Biochemist: How does a small protein grip both an exposed strand edge, which offers backbone hydrogen bonds, and the greasy side chains nearby? That is the site on this T9SS type A sorting domain-containing protein from a candidate division KSB1 bacterium.

The target sequence is: MELQVKVTSNGQIVYDTHYVEEGFNKASAPVAEESSSLPEVFSLSQNYPNPFNRSAQSSQQNLATSIRFGLPEATQVQLVIFDLMGREVQRLADQPMTAGYHEMTWDGKDQAGRLAPAGVYFYQIIAGDFREWKKLAVVR

The starting 66-residue minibinder is: SHFIPRFTLGIDLTTGEVIIKANYPPTEEERNFFSAQKKRFSQAKTLEEAKKSIDMFAILLRVLLQ

Structure prediction before any mutation:
């Protein structure tokens, strides 16, 4: 992806930059294997199920969606769901966590207990210097 | 050779106008994302605020497209 950005003020360009896709060879963990040993790297997995079908009417095929992550060492973790506006919808973790593989779940509700509307959401982990974003989809 | 960016973002700090263009028709998901981002950008009054929002836009756009 390439994005060109220009900011103007009073008819003059005051900022001009662009972003280039770093390349899509960004590998996840070299081995997609869960074991009893500690993770070798920090990681954030795609949520499952995705899309997340959160319907009050159906057989409720999904009560929650799972987000897994790996910590090679004990780390302070923040795991947050955001809407397309960048507003916090739900905070799934904000605590120190031990080394290992972890799983948090989201039931599709915001912090007020309301069902999040169908659409695209982003989730972010912050674990020390490790920061990663992924998208999830809520459908009905 | 000649390069044409896939997306362009223009922000006018004086008028509050925000223009996001794609080199080809955007998907519904992309359109919804652009609409949400235009609303957020229109709140930026300084270059510093705009730069923070631009960095977040670039990150999230990359995530949206994967």
């Amino acid at each position: 992806m390439e994005l060109q950005v220009k900011v103007t003020s009073n008819g003059q360009i005051v900022y001009d930059t662009h972003y280039v896709e770093e390349g899509f060879n960004k590998a996840s963990a070299p081995v997609a294997e869960e074991s009893s040993s500690l993770p070798e790297v920090f990681s954030l997995s795609q949520n499952y199920p995705n899309p997340f079908n959160r319907s009050a009417q159906s057989s409720q095929q999904n009560l929650a969606t799972s987000i897994r992550f790996g910590l090679p060492e004990a780390t302070q973790v923040q795991l947050v769901i955001f809407d397309l506006m960048g507003r916090e919808v739900q905070r799934l973790a904000d605590q120190p966590m031990t080394a290992g593989y972890h799983e948090m779940t989201w039931d599709g509700k915001d912090q007020a207990g309301r069902l999040a509307p169908a659409g695209v959401y982003f989730y972010q982990i912050i674990a020390g210097d490790f920061r990663e974003w992924k998208k999830l989809a809520v459908v009905r | 050779s000649h390069f044409i960016p896939r997306f362009t973002l223009g922000i006018d700090l004086t008028t509050g106008e925000v223009i996001i263009k794609a080199n080809y028709p955007p998907t519904e998901e992309e359109r919804n994302f652009f609409s949400a981002q235009k609303k957020r950008f229109s709140q930026a009054k300084t270059l510093e605020e705009a730069k923070k929002s631009i960095d977040m836009f670039a990150i999230l756009l990359r995530v949206l497209l994967q």

Structural biologist: The binder pairs a strand with target residues E2 to T8 and lays two helices against the surrounding side chains. All structures and outcomes here come from computed predictions of each variant's interface, not from measurements.

Biochemist: Take a candidate with F to V at position 33 and L to W at position 65.

Structural biologist: The pair is predicted to be tolerated, without advantage, so the parent sequence, our best so far, stays. Binder V33 loses the phenylalanine's contact with target F122 and only grazes L84, while position 65 shifts from target M1 to E2. New hydrogen bonds to the target backbone at M85 and G86 may compensate.

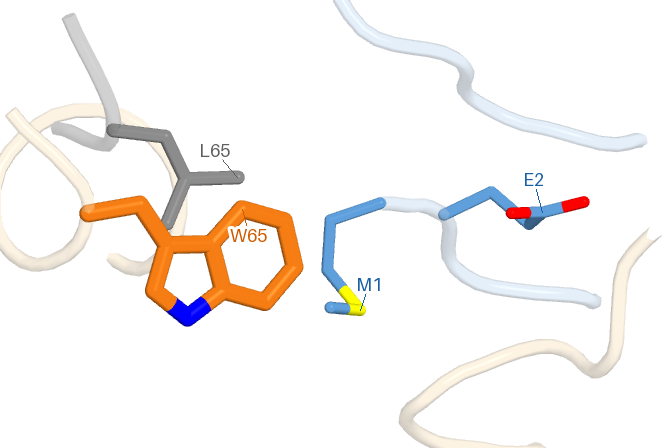
L to W at position 65 beside target M1 and E2, with the old side chain gray, the new one orange and target residues blue. Here and below, any dashes link polar atoms that lie close in one sampled model; the text follows the consensus of the predictions, so the two can differ.

Biochemist: What about R to K at position 62?

Structural biologist: It ranks about level and is not kept. The side chain stays positive but rests against target F24 instead of E21.

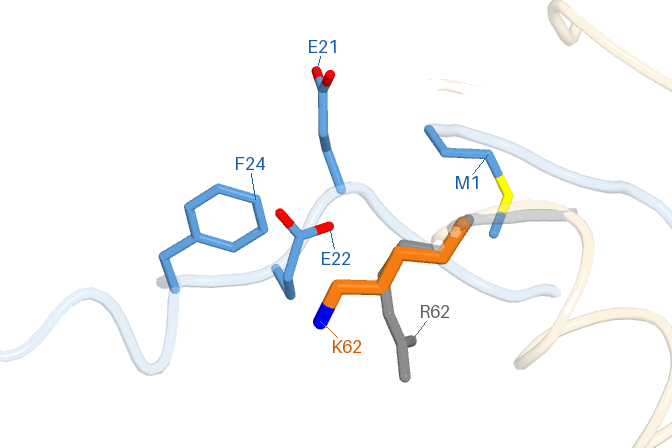
R to K at position 62, with target M1, E21, E22 and F24.

Biochemist: And P to K at position 5?

Structural biologist: That ranks better and becomes the parent sequence. The proline, just before the binder's strand, lies against target E2 and Q4. Lysine instead makes a backbone hydrogen bond with E2, while binder R6 trades its own backbone bond to E2 for a salt bridge. Proline lacks an amide hydrogen, so supplying one plausibly improves strand pairing, although binder D12 loses its hydrogen bond to target T8.

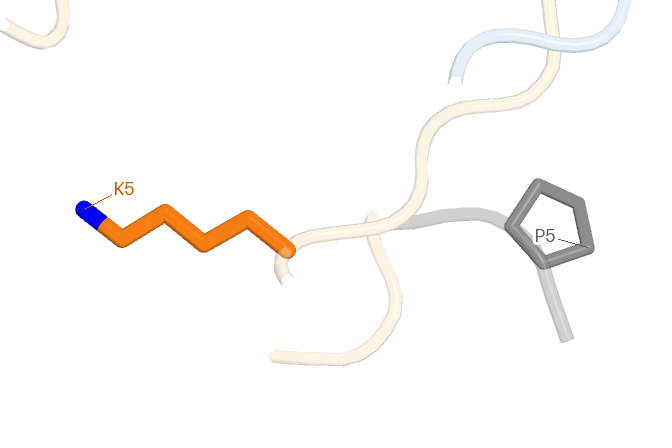
P to K at position 5, with the old binder laid onto the new pose.

Biochemist: How does G to E at position 10 fare?

Structural biologist: It comes out ahead in the prediction and is carried forward. Glycine hardly reaches target K6, whereas glutamate lies against it. Opposite charges may help, as may replacing a flexible glycine within a strand.

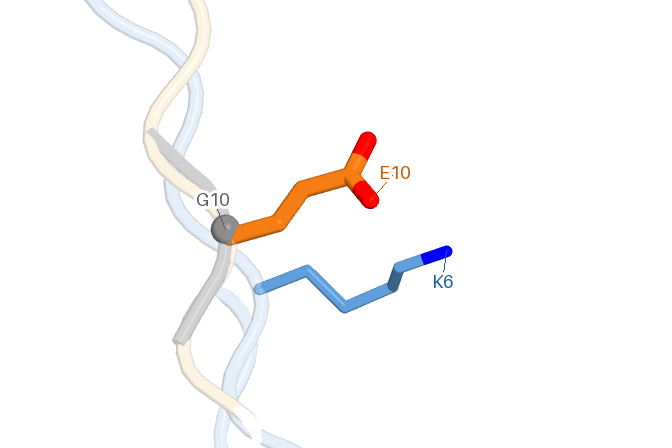
G to E at position 10, with target K6.

Biochemist: Next door, I to A at position 11?

Structural biologist: This is a poorer predicted binder. The backbone bonds to target K6 and T8 survive, but target V7 loses contact with both this side chain and binder L47. Alanine seems too small to complete that hydrophobic cluster.

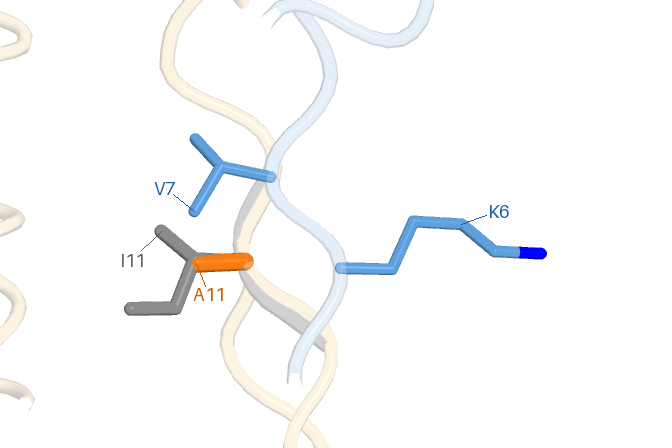
I to A at position 11, with target K6 and V7.

Biochemist: In the second helix, L to Y at position 60?

Structural biologist: It is predicted to be very damaging. Tyrosine keeps leucine's contacts with target F122 and W133 and adds G86, but the binder's first helix loses contacts with target L84 and M85. The larger, more polar ring may disturb that helix's seating.

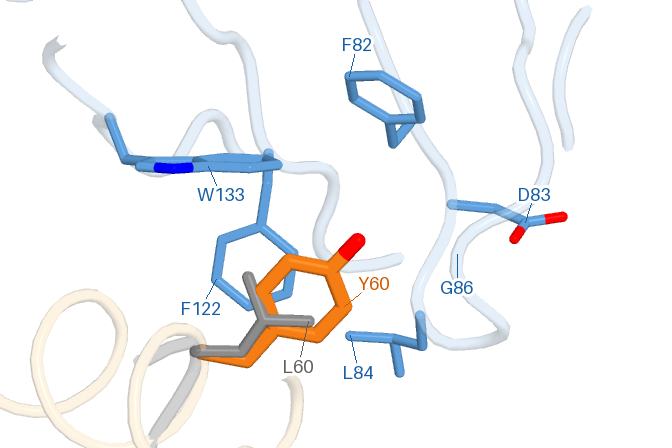
L to Y at position 60, with target residues including L84, G86, F122 and W133.

Biochemist: What does D to E at position 55 do?

Structural biologist: The prediction is essentially unchanged, and the parent sequence stands. Aspartate hydrogen bonds to target Y19 and glutamate merely brushes it, so that bond looks dispensable.

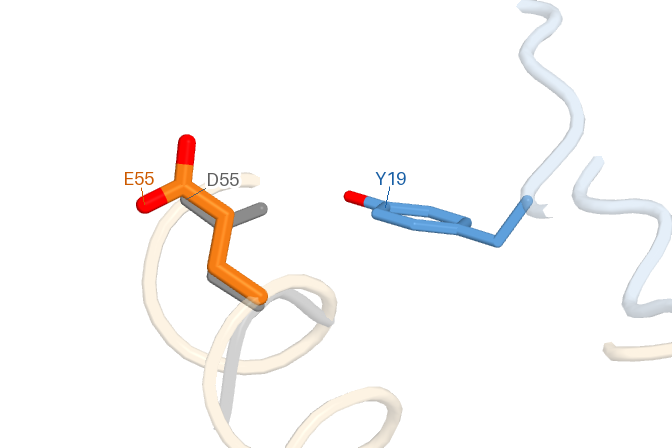
D to E at position 55, with target Y19.

Biochemist: Back on the strand, L to E at position 9?

Structural biologist: That ranks far worse. Leucine covers target V5 while its backbone pairs with Q4 and K6. The candidate has no reliable placement on the target, so I can only infer that burying a charge against valine is costly.

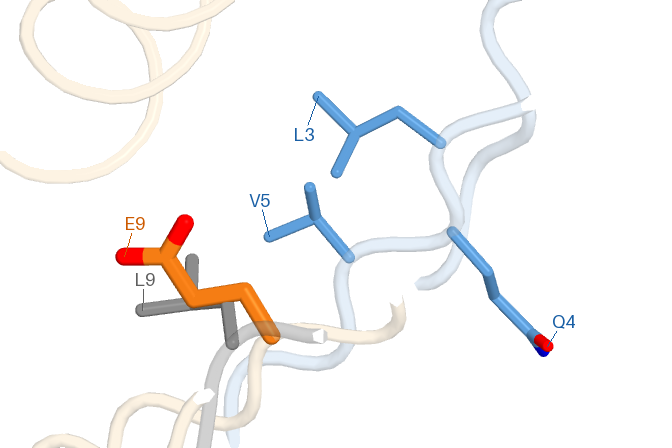
L to E at position 9, with target L3, Q4 and V5.

Biochemist: Suppose we combine S to D at position 1 with R to K at position 6.

Structural biologist: The candidate comes out behind in the prediction. Position 1 has no lasting target contact either way. Binder K6 still touches target E2 but lacks arginine's salt bridge, a possible cause, though the two edits are not separated.

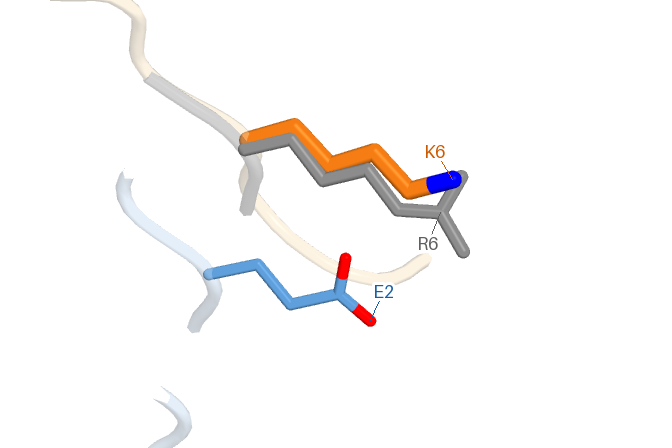
R to K at position 6, with target E2.

Biochemist: And A to E at position 36 with Q to K at position 66?

Structural biologist: Together they are predicted to destabilize the complex greatly, leaving no trustworthy arrangement. In the parent sequence, A36 nestles against target L84 and M85, while Q66 skims target K135. A carboxylate may suit that greasy loop badly, but either edit could contribute.

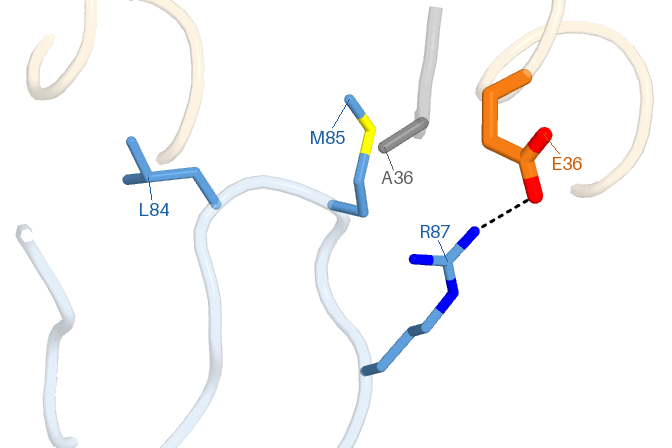
A to E at position 36, with target L84, M85 and R87.

Biochemist: What of Q to W at position 37 with D to E at position 55?

Structural biologist: This is a better predicted binder, and both edits enter the parent sequence. Tryptophan keeps the hydrogen bond to target L84's backbone and adds packing against M85, although binder A36 leaves L84 and binder R40 stops packing against M85. Binder E55 again only brushes target Y19. Since that edit alone is neutral, the gain probably comes from the broad ring meeting methionine.

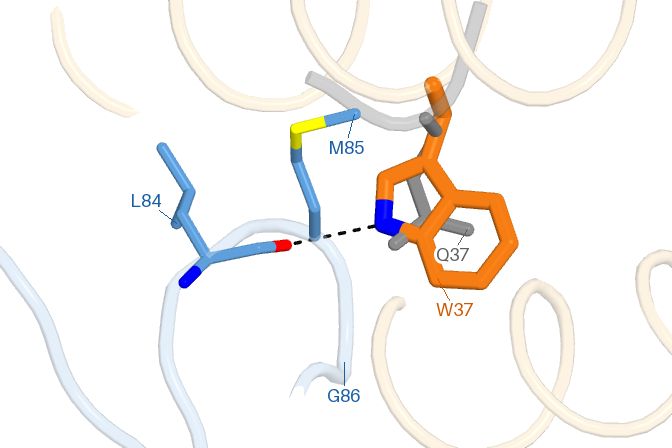
Q to W at position 37, with target L84, M85 and G86.

Biochemist: Then I to R at position 11 with Q to L at position 66?

Structural biologist: It falls far behind in the prediction and cannot be placed with confidence. Arginine brings charge to where isoleucine covers target V7. Given the alanine result, I suspect that edit more than the one at the scarcely engaged terminus, though neither is isolated.

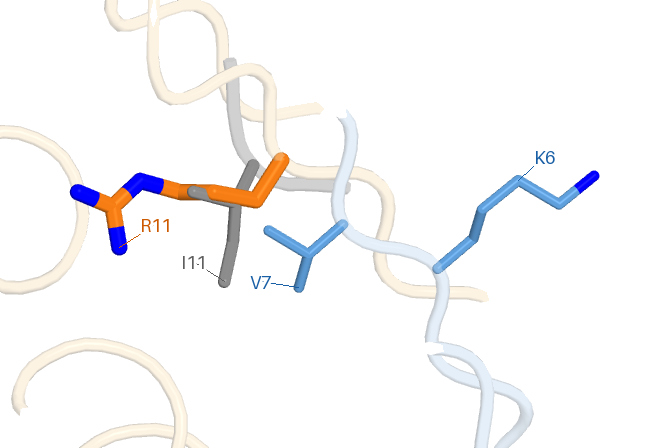
I to R at position 11, with target K6 and V7.

Biochemist: How about L to F at position 47 and L to Y at position 61?

Structural biologist: They rank worse. Binder L47 touches target V7, V14 and Y15, but phenylalanine keeps only Y15. Binder Y61 still meets target M1, while binder A58 and L65 lose target Y19 and M1, respectively. The rings may fit this helix face less snugly.

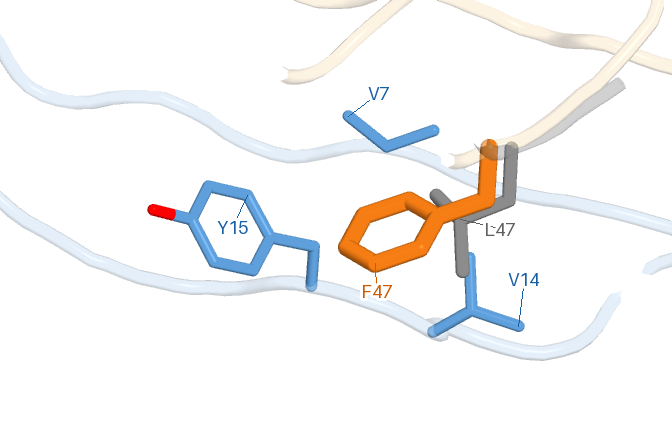
L to F at position 47, with target V7, V14 and Y15.

Biochemist: And L to T at position 13 with A to R at position 36?

Structural biologist: That is a much poorer predicted binder. Threonine retains the backbone bond to target T8 but exchanges packing against V7 and S9 for a hydrogen bond to S9. Arginine, like alanine, touches target M85. Uncovering V7 or putting bulk and charge beside M85 could each be responsible.

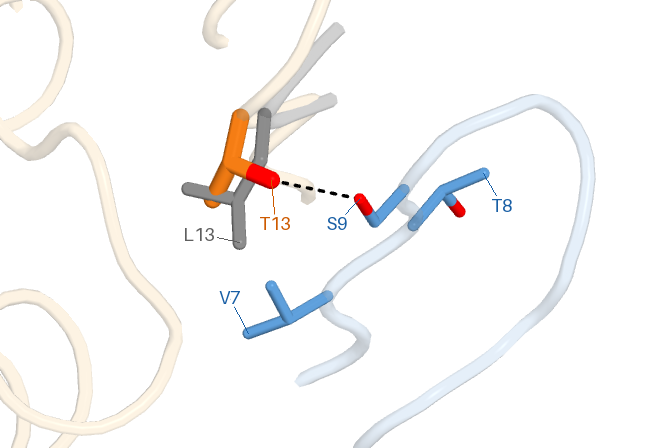
L to T at position 13, with target V7, T8 and S9.

Biochemist: What happens with S to D at position 1 and W to Q at position 37?

Structural biologist: The combination is predicted to be damaging. Glutamine keeps the bond to target L84's backbone but loses the ring's contact with M85, even as binder A36 and R40 recover their earlier packing. This fits a useful tryptophan, though binder D1, still without steady contact, could share the blame.

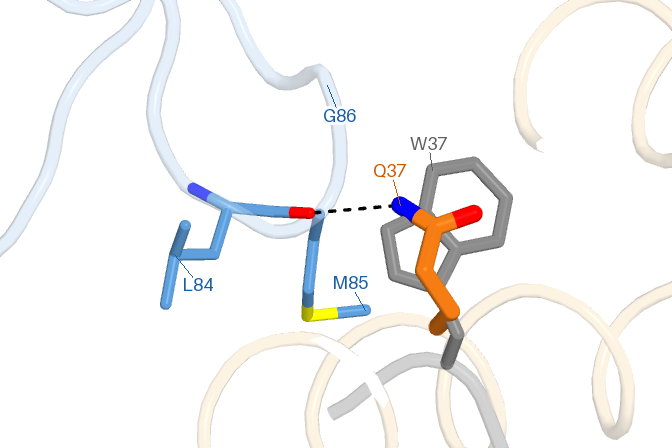
W to Q at position 37, with target L84, M85 and G86.

Biochemist: Consider L to K at position 64.

Structural biologist: It ranks much worse. Leucine touches target F122 and hydrogen bonds through its backbone to K135; lysine does neither and just grazes L84. Binder E29 also loses target V120 and its salt bridge to K135. New contacts, including a salt bridge from binder E55 to target R131, suggest that the binder shifts rather than bury the charge.

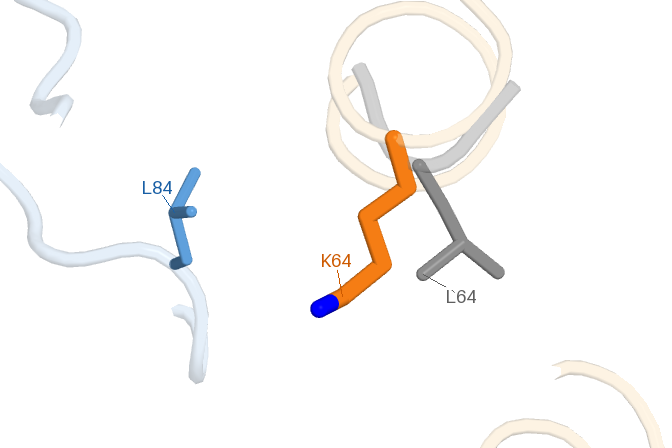
L to K at position 64, with target L84 and the old binder laid onto the new pose.

Biochemist: And K to L at position 51?

Structural biologist: This edit is predicted to destabilize the complex severely. Lysine lies against target Y15, and with leucine no dependable binding arrangement emerges. Lysine can interact favorably with an aromatic ring, but the contacts do not explain so large a loss.

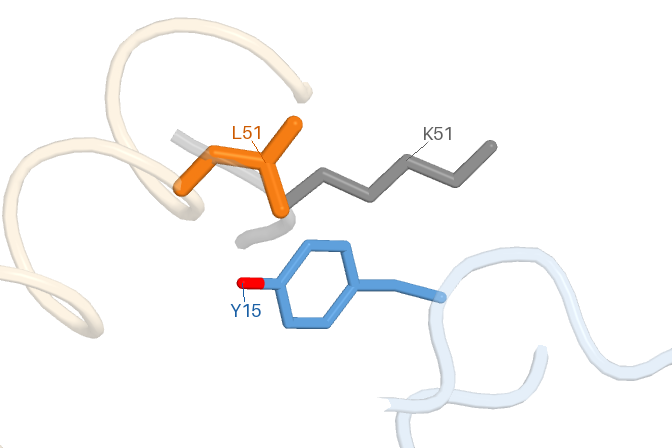
K to L at position 51, with target Y15.

Biochemist: Which design comes out best overall?

Structural biologist: The one carrying P to K at position 5, G to E at position 10, Q to W at position 37 and D to E at position 55. It ranks far better than the start, with a confidently predicted interface.

Its sequence is: SHFIKRFTLEIDLTTGEVIIKANYPPTEEERNFFSAWKKRFSQAKTLEEAKKSIEMFAILLRVLLQ

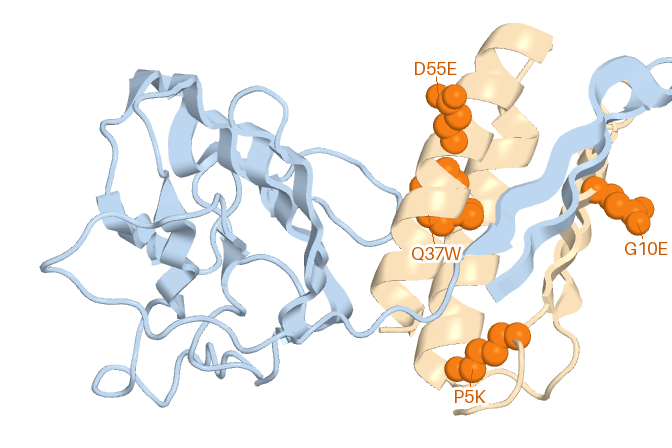
The whole final complex, with the target pale blue, the binder pale orange and side chains that differ from the start as orange spheres.

Biochemist: So what does this target want from a binder?

Structural biologist: The predictions favor backbone pairing along target E2 to T8, with lysine rather than proline at binder position 5. Hydrophobic binder L9, I11 and L13 cover target V5 and V7, while binder R6 and E10 meet the opposite charges of target E2 and K6.

On the helices, they favor a small A36 and an aromatic W37 beside target M85, leucines at 60 and 64 against target F122, and L47 and K51 against target Y15, though the evidence at 13, 36, 47 and 6 comes only from paired edits. Positions 55 and 62 accept conservative swaps. The predictions disfavor charge at the hydrophobic contacts, shrinking position 11, aromatic replacements for the leucines at 60 or at 47 and 61 together, and leucine in place of binder K51.